# Reading a nanobody's interface with thioredoxin, substitution by substitution

A tryptophan sits immediately before the active-site cysteine motif of thioredoxin, offering a broad aromatic ring among small and charged neighbours. Thioredoxin is the target here, and the binder is a 122-residue nanobody. All structures and binding effects below come from computation, so please don't take them as laboratory measurements.

Target sequence: MEQIKELTDEKLANITQNGRVVVEFSADWCPDCRFLEPFMPAIEQDFADAKFYNVDRDESIDIAKKLNIMGIPSFVVYQDGQEIGRLVNKDRKTKKEVEDFLRSLD

Starting nanobody: DVQLVESGGGSVQAGGSLRLSCAASGRTSSIYIVAWFRQAPGKEREFVVAISISSGITSYADSVKGRFTISVDNAKDTVYLQMNSLKPEDTAVYYCAAIDKDSQFPSDFDYWGLGTQVTVSS

Structure prediction before any mutation:
Amino acid sequence: MEQIKELTDEKLANITQNGRVVVEFSADWCPDCRFLEPFMPAIEQDFADAKFYNVDRDESIDIAKKLNIMGIPSFVVYQDGQEIGRLVNKDRKTKKEVEDFLRSLD
Amino acid sequence: DVQLVESGGGSVQAGGSLRLSCAASGRTSSIYIVAWFRQAPGKEREFVVAISISSGITSYADSVKGRFTISVDNAKDTVYLQMNSLKPEDTAVYYCAAIDKDSQFPSDFDYWGLGTQVTVSS
Repeated sequence: MEQIKELTDEKLANITQNGRVVVEFSADWCPDCRFLEPFMPAIEQDFADAKFYNVDRDESIDIAKKLNIMGIPSFVVYQDGQEIGRLVNKDRKTKKEVEDFLRSLD
Repeated sequence: DVQLVESGGGSVQAGGSLRLSCAASGRTSSIYIVAWFRQAPGKEREFVVAISISSGITSYADSVKGRFTISVDNAKDTVYLQMNSLKPEDTAVYYCAAIDKDSQFPSDFDYWGLGTQVTVSS
């Protein structure tokens, strides 16, 4: 999964313009993000038709506020530059919950 | 409101240990994440460790994994940081911080202590 430290409007448009793109927001201090981290490689493999990016929410606070990312870990999914769904909340997320969400977008 | 008070800082030689305490008072039932940050002279404040109060899940910075351990005593509303195998690079002011469960942006720590000095001499 590619790491993006500082996400801007221009960078977001650039990475999401083509195909299915999954953007995960996280932070180093986040225990729930640490919990999910070991499962992310398997999730990426199960959804190999999508590109996955990880964004440090605290280093990208302006864009996170614009997107209303009020909790982490959170996911926003784009198809050809348009947001098609999101999983945004403060709750711990399991591999199953993330995969069920991603599957629901079809 | 919540108040956080750190204690246990001091001077120690490299290889030594210290135990920091963060005592919380006030509306402590509203806290769901507690973390330690540190700031060395001339450097930006950096994350050290965090714990989710409800789940007990922890997150450690890579630089302290295996040397530092966070724990909680809910009866005393106190979080501890056991710091072992200390290095000169660990010298900093250590801050306790907490996130309120009702925070609009949970990544913004709502409460901060004033810090406690840790000095590790070679």

Numbering runs sequentially along each chain, without an antibody numbering scheme. Each candidate is made from the parent, meaning the best design so far. Substitutions are always in the binder, whose binding loops are CDR1, CDR2 and CDR3.

## 1. Positions 104 and 105

Versus the parent, Q to L at position 104 with F to W at position 105 is predicted to bind about equally well. These CDR3 substitutions remove a polar amide and enlarge an aromatic ring. Neither design docks convincingly, so there are no contacts to compare, and the starting sequence stays.

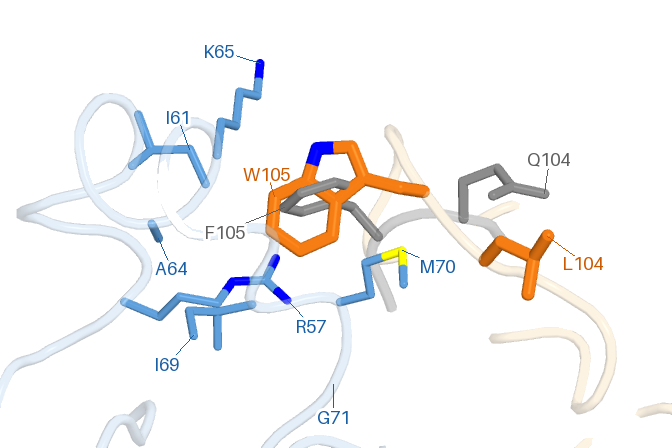
Q to L at position 104 and F to W at position 105, with old side chains gray, new ones orange, and target residues including R57, I61 and M70 blue. Each close-up shows one of several predicted models, with close polar atoms joined by dashes; the text goes by what most predictions agree on, which may be fewer bonds.

## 2. Positions 104 and 107

With Q to G at position 104 and S to G at position 107, the binder is expected to track the parent closely. Glycines generally give a loop such as CDR3 more freedom, but the binding geometry remains unresolved. Neither is kept.

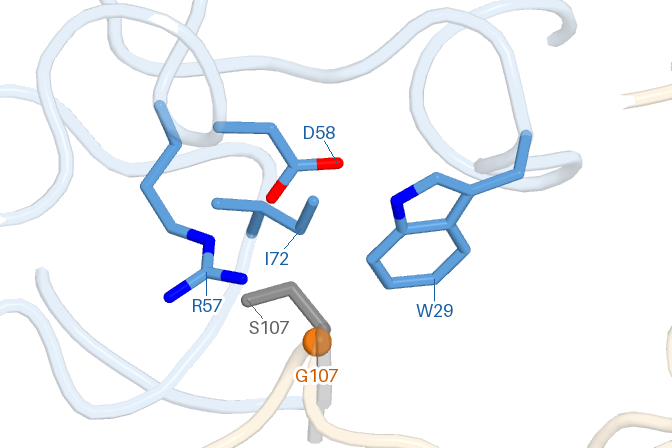
S to G at position 107, with target W29, R57, D58 and I72.

## 3. Position 50

Predicted binding strength for A to L at position 50 is lower than for the parent. This CDR2 position may lack room for leucine, though without a reliable complex for either design that is only a guess. Alanine stays.

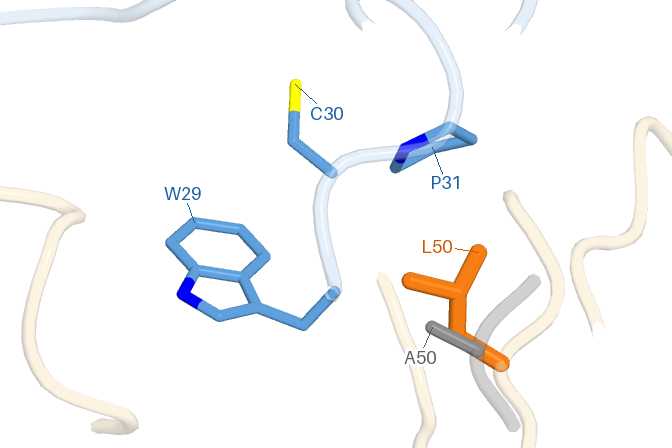
A to L at position 50, with target W29, C30 and P31.

## 4. Position 57

Versus the parent, I to L at position 57 is predicted to bind better. The nanobody now takes a well-defined position, with L57 in CDR2 resting against target P31, F35 and R92.

Leucine and isoleucine are equal in size, but leucine branches one carbon farther from the backbone. That shape plausibly fits better against the target's proline and phenylalanine rings. This candidate becomes the parent.

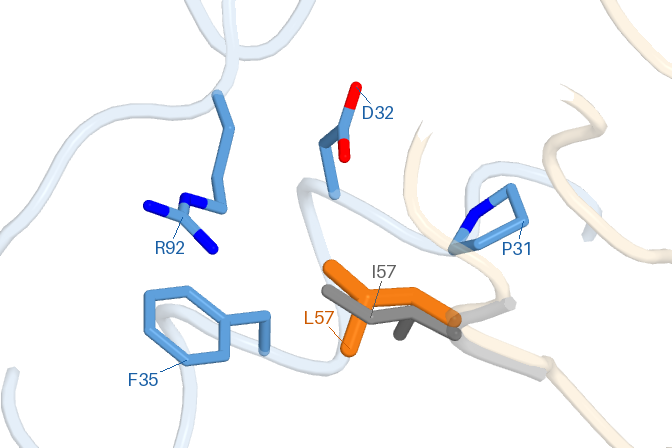
I to L at position 57, with target P31, D32, F35 and R92.

## 5. Position 109

With F to T at position 109, the binder is expected to underperform the parent. F109 in CDR3 lies against target W29, and a small polar threonine probably cannot replace that ring-to-ring contact. The candidate has no dependable placement on the target, and F109 stays.

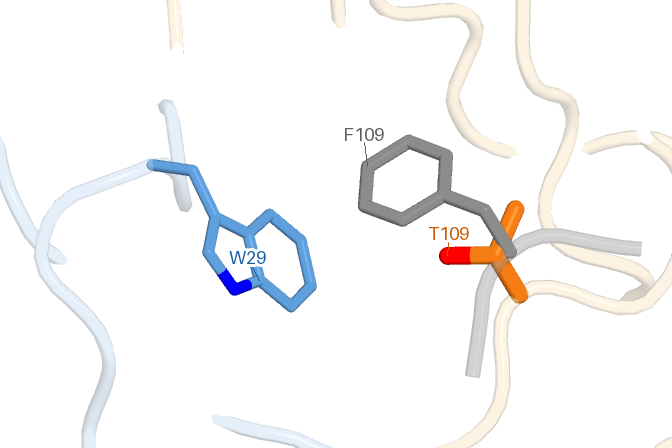
F to T at position 109, with target W29.

## 6. Position 59

Computed binding strength for S to D at position 59 is far lower than for the parent. S59 in CDR2 hydrogen-bonds to target R34 and the backbone of target D28, while touching target P31. With aspartate, the docking becomes uncertain.

You might expect an acid to pair well with the arginine. However, a carboxylate cannot donate a hydrogen bond as serine does, and it brings negative charge near target D28. Either could explain the loss, and serine is retained.

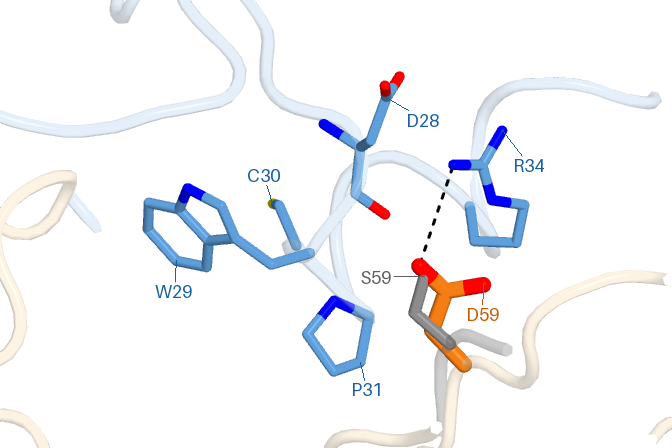
S to D at position 59, with target D28, P31 and R34.

## 7. Position 32

Versus the parent, Y to K at position 32 is modelled to bind about equally well. Both residues hydrogen-bond from CDR1 to the backbone of target K90, so the exchange seems to add little. Elsewhere, binder P106 leaves target K90 and binder S107 loses its hydrogen bond to target R57, with no evident net cost. The parent is unchanged.

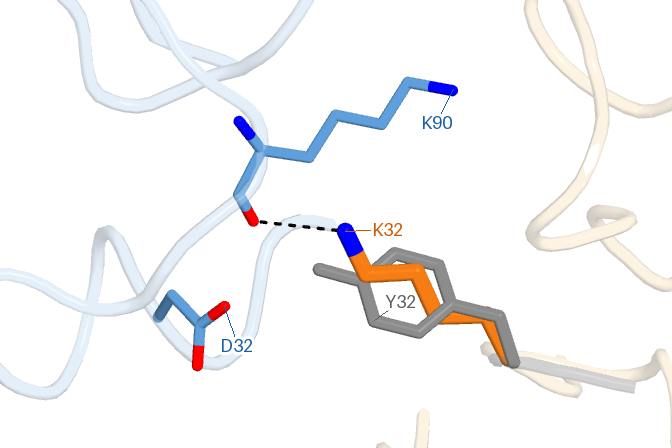
Y to K at position 32, with target D32 and K90.

## 8. Positions 28 and 99

With T to I at position 28 and I to Q at position 99, the binder is expected to outbind the parent by a wide margin. Position 28 in CDR1 makes no consistent target contact before or after. In CDR3, I99 sits against target W29, whereas Q99 only grazes target W29 and K90.

Those local contacts don't explain the gain, but others shift too. Binder F105 trades target I69 for A64, binder P106 moves from target K90 to K65, and binder D108 settles against target W29. Binder S59 also loses its contact with target P31.

My reading is that CDR3 seats more favorably, although neither substitution can be credited alone. Both carry forward in the new parent.

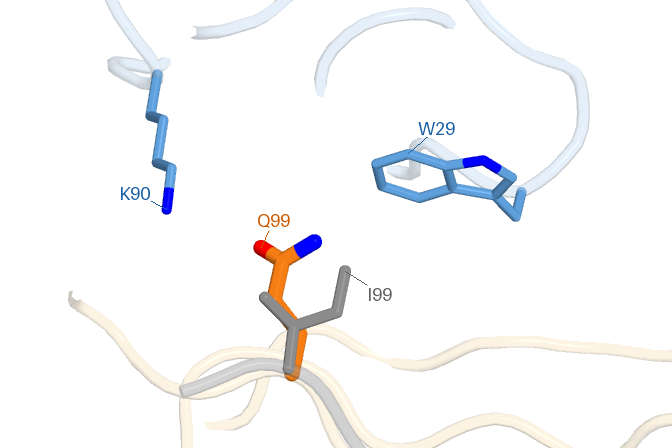
I to Q at position 99, with target W29 and K90.

## 9. Positions 103 and 105

Predicted binding strength for S to D at position 103 with F to E at position 105 is far below the parent's. In the parent's CDR3, S103 hydrogen-bonds to target K90, and F105 nestles among target R57, I61, A64, K65 and M70. The candidate no longer docks reliably.

Although that patch includes arginine and lysine, their long carbon chains can form part of a nonpolar surface. Burying glutamate there is probably costly, but the aspartate may contribute too. Both are dropped.

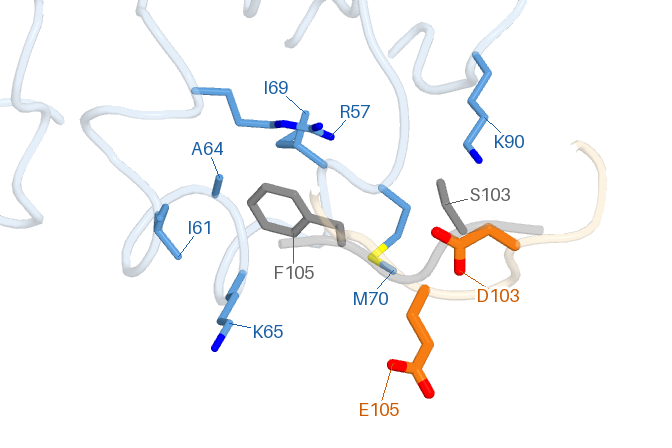
S to D at position 103 and F to E at position 105, overlaid on the parent's pose, with target I61, A64, M70 and K90.

## 10. Position 105

Versus the parent, F to G at position 105 is predicted to bind far worse. Glycine keeps none of the ring's contacts with target R57, I61, A64, K65 and M70. Binder A50 and S59 gain contact with target P31, which does not compensate.

This single substitution points to F105 as an anchor, presumably through the surface it buries, though added loop flexibility may also hurt. Phenylalanine stays.

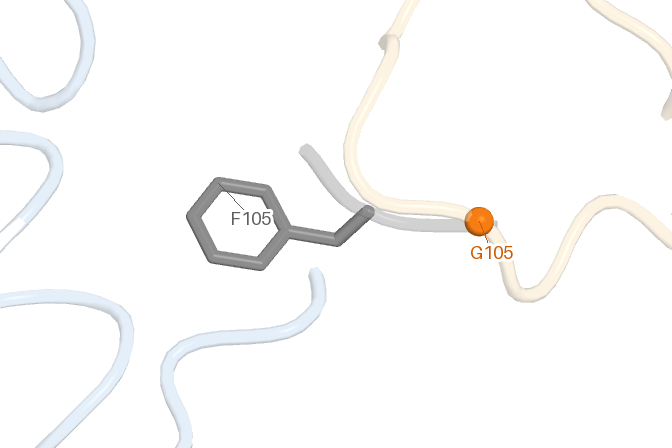
F to G at position 105, with the parent overlaid on the candidate's pose.

## 11. Position 101

With K to A at position 101, the binder is expected to fall far short of the parent. This CDR3 residue hydrogen-bonds to target K90 through its own backbone, and alanine preserves that bond.

The differences lie elsewhere. Binder F105, P106 and D108 lose target A64, K65 and W29, respectively, while binder Y32, L57 and S59 pick up target K90, D32 and P31. The lost contacts are those that appear in candidate 8, suggesting that the lysine side chain helps maintain that CDR3 arrangement. K101 is kept.

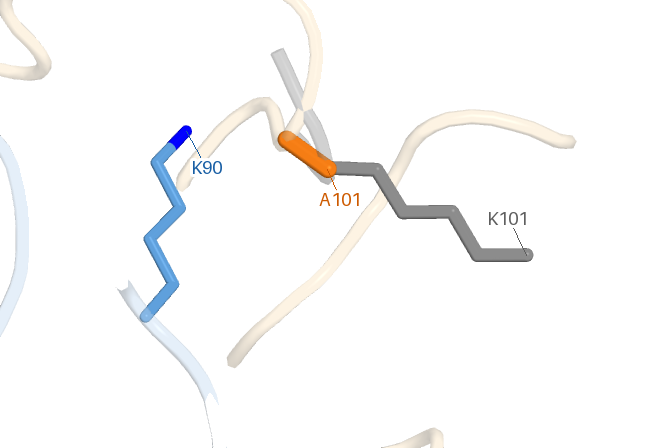
K to A at position 101, with target K90.

## 12. Positions 100 and 105

Modelled binding strength for D to E at position 100 with F to I at position 105 is far lower than for the parent. Binder D100 only brushes target K90, while F105 occupies the patch around target I61 and M70. No trustworthy complex emerges for the candidate.

Isoleucine is hydrophobic but lacks phenylalanine's reach and flat face, so shape may matter here. The longer acid could also disturb CDR3, and the effects cannot be separated. Neither carries forward.

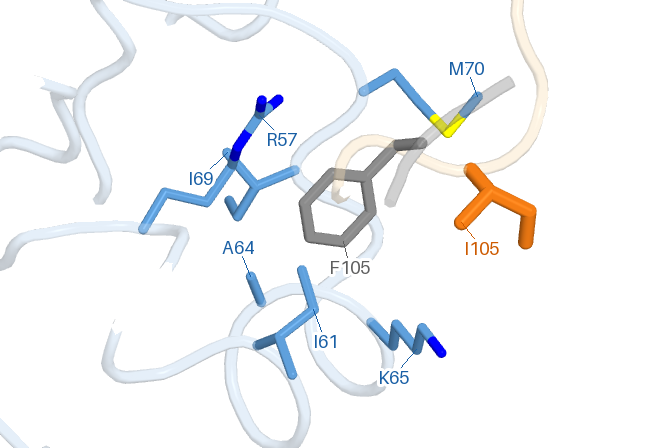
F to I at position 105, with target R57, I61, A64, K65 and M70.

## 13. Positions 52 and 58

Versus the parent, S to R at position 52 with T to I at position 58 is predicted to bind worse. In CDR2, R52 keeps serine's contact with target P31 and adds a salt bridge to target D32. Position 58 skims target P31 and R34 either way, and binder Y32 gains contact with target K90.

The contacts don't account for the decline. Immobilizing and dehydrating arginine might cost more than the bridge returns, or isoleucine might suit the loop poorly. The parent stands.

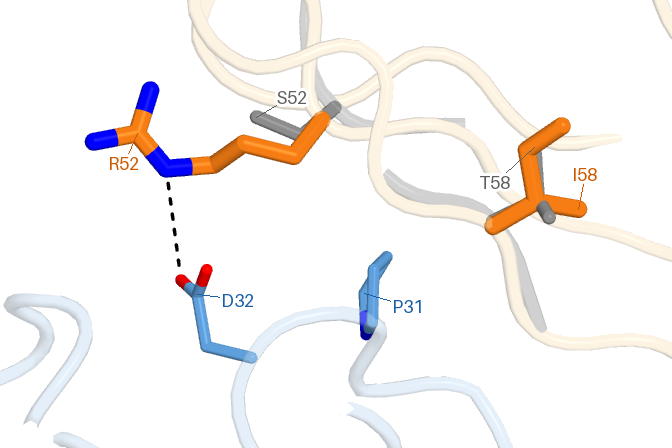
S to R at position 52 and T to I at position 58, with target P31 and D32.

## 14. Position 107

With S to G at position 107, the binder is expected to underperform the parent. S107 has no persistent target contact in this parent, and glycine only lightly touches target W29 and R57.

The surroundings rearrange, however. Binder A50 and Q99 meet target W29, and the backbone of binder P106 bonds to target R57. Meanwhile, P106 loses target K65, and binder D108 leaves both target W29 and the similarly charged target D58.

Glycine may let CDR3 slip from a favorable arrangement. That would fit the neutral result in candidate 2, where there is no defined docking to disturb. Serine stays.

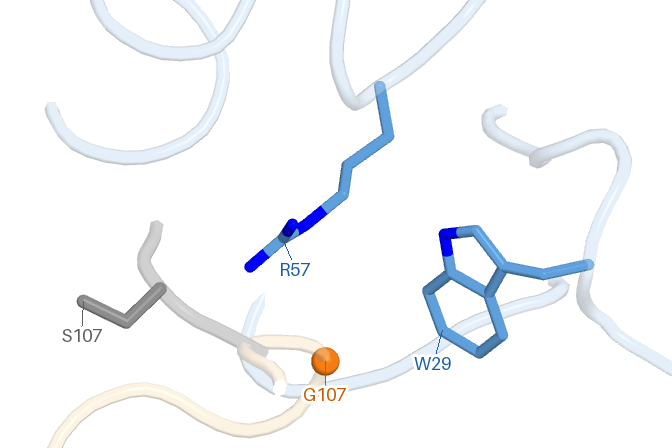
S to G at position 107, with the parent overlaid on the candidate's pose beside target W29 and R57.

## 15. Position 32

Predicted binding strength for Y to K at position 32 is higher than for the parent. Here Y32 barely reaches target D32 and K90, whereas lysine hydrogen-bonds to the backbone of target K90. Binder K101 gives up its own backbone bond to that residue.

Compare candidate 7, where tyrosine already makes the hydrogen bond. With I28 and Q99 in the binder it no longer does, so the flexible lysine plausibly restores something missing. The value of a substitution depends on its background, and this time K32 is kept.

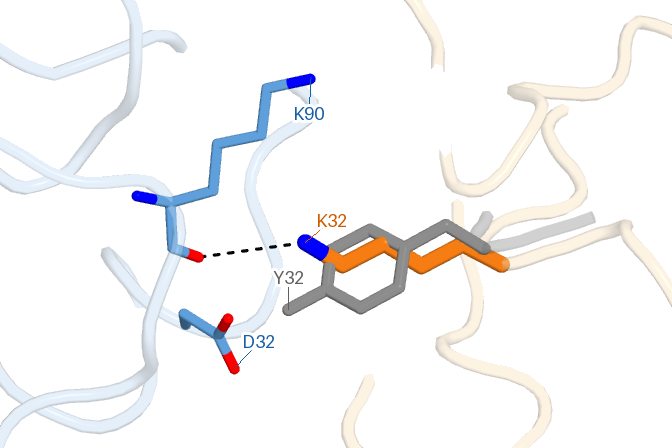
Y to K at position 32, beside target D32 and K90.

## 16. Positions 59 and 106

Versus the parent, S to F at position 59 with P to T at position 106 is predicted to bind far worse. Binder S59 hydrogen-bonds to the backbone of target D28 and to target R34, while binder P106 rests on target K65. The candidate cannot be placed with confidence.

Phenylalanine replaces a small hydroxyl with bulk, and threonine removes proline's constraint on CDR3. Either could be responsible, and neither is adopted.

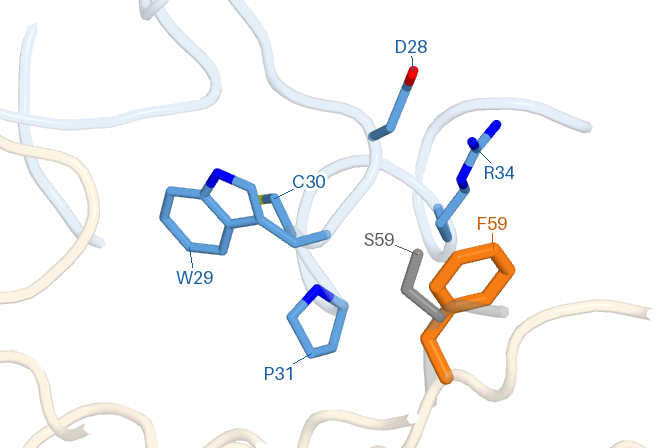
S to F at position 59, with target D28, W29, P31 and R34.

## The resulting design and what thioredoxin wants

The best design overall is candidate 15: DVQLVESGGGSVQAGGSLRLSCAASGRISSIKIVAWFRQAPGKEREFVVAISISSGLTSYADSVKGRFTISVDNAKDTVYLQMNSLKPEDTAVYYCAAQDKDSQFPSDFDYWGLGTQVTVSS

It carries T to I at position 28, Y to K at position 32, I to L at position 57 and I to Q at position 99. It is predicted to bind far better than the starting nanobody, with a confidently modelled interface.

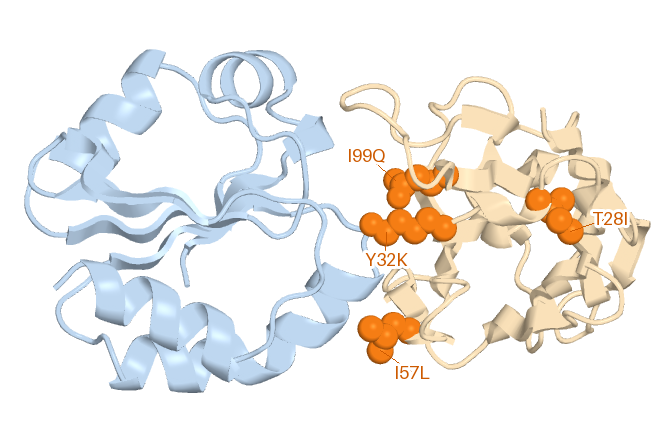
The whole final complex, with thioredoxin pale blue, the nanobody pale orange, and side chains that differ from the start as orange spheres.

The predictions favor a binder that surrounds target W29 with mostly nonpolar side chains, here I33, framework F47 and F109. Binder D108 joins them and forms a salt bridge with target R57. The patch around target I61, A64 and M70 favors phenylalanine at binder position 105, with P106 alongside on target K65. Binder K101 and S107 appear to support this loop arrangement indirectly.

In CDR2, the predictions favor leucine at position 57 against target F35, and a small, neutral hydrogen-bonding residue at position 59, where serine meets target D28 and R34. In the final background, they also favor lysine at binder position 32, reaching the backbone of target K90.

They disfavor removing the rings at binder positions 105 and 109, or introducing leucine at 50, aspartate at 59, alanine at 101 or glycine at 107. Acids at 103 and 105, arginine at 52 and phenylalanine at 59 also look risky, though that evidence comes only from paired substitutions. On this surface, a nearby opposite charge is not enough to make a charged substitution improve predicted binding.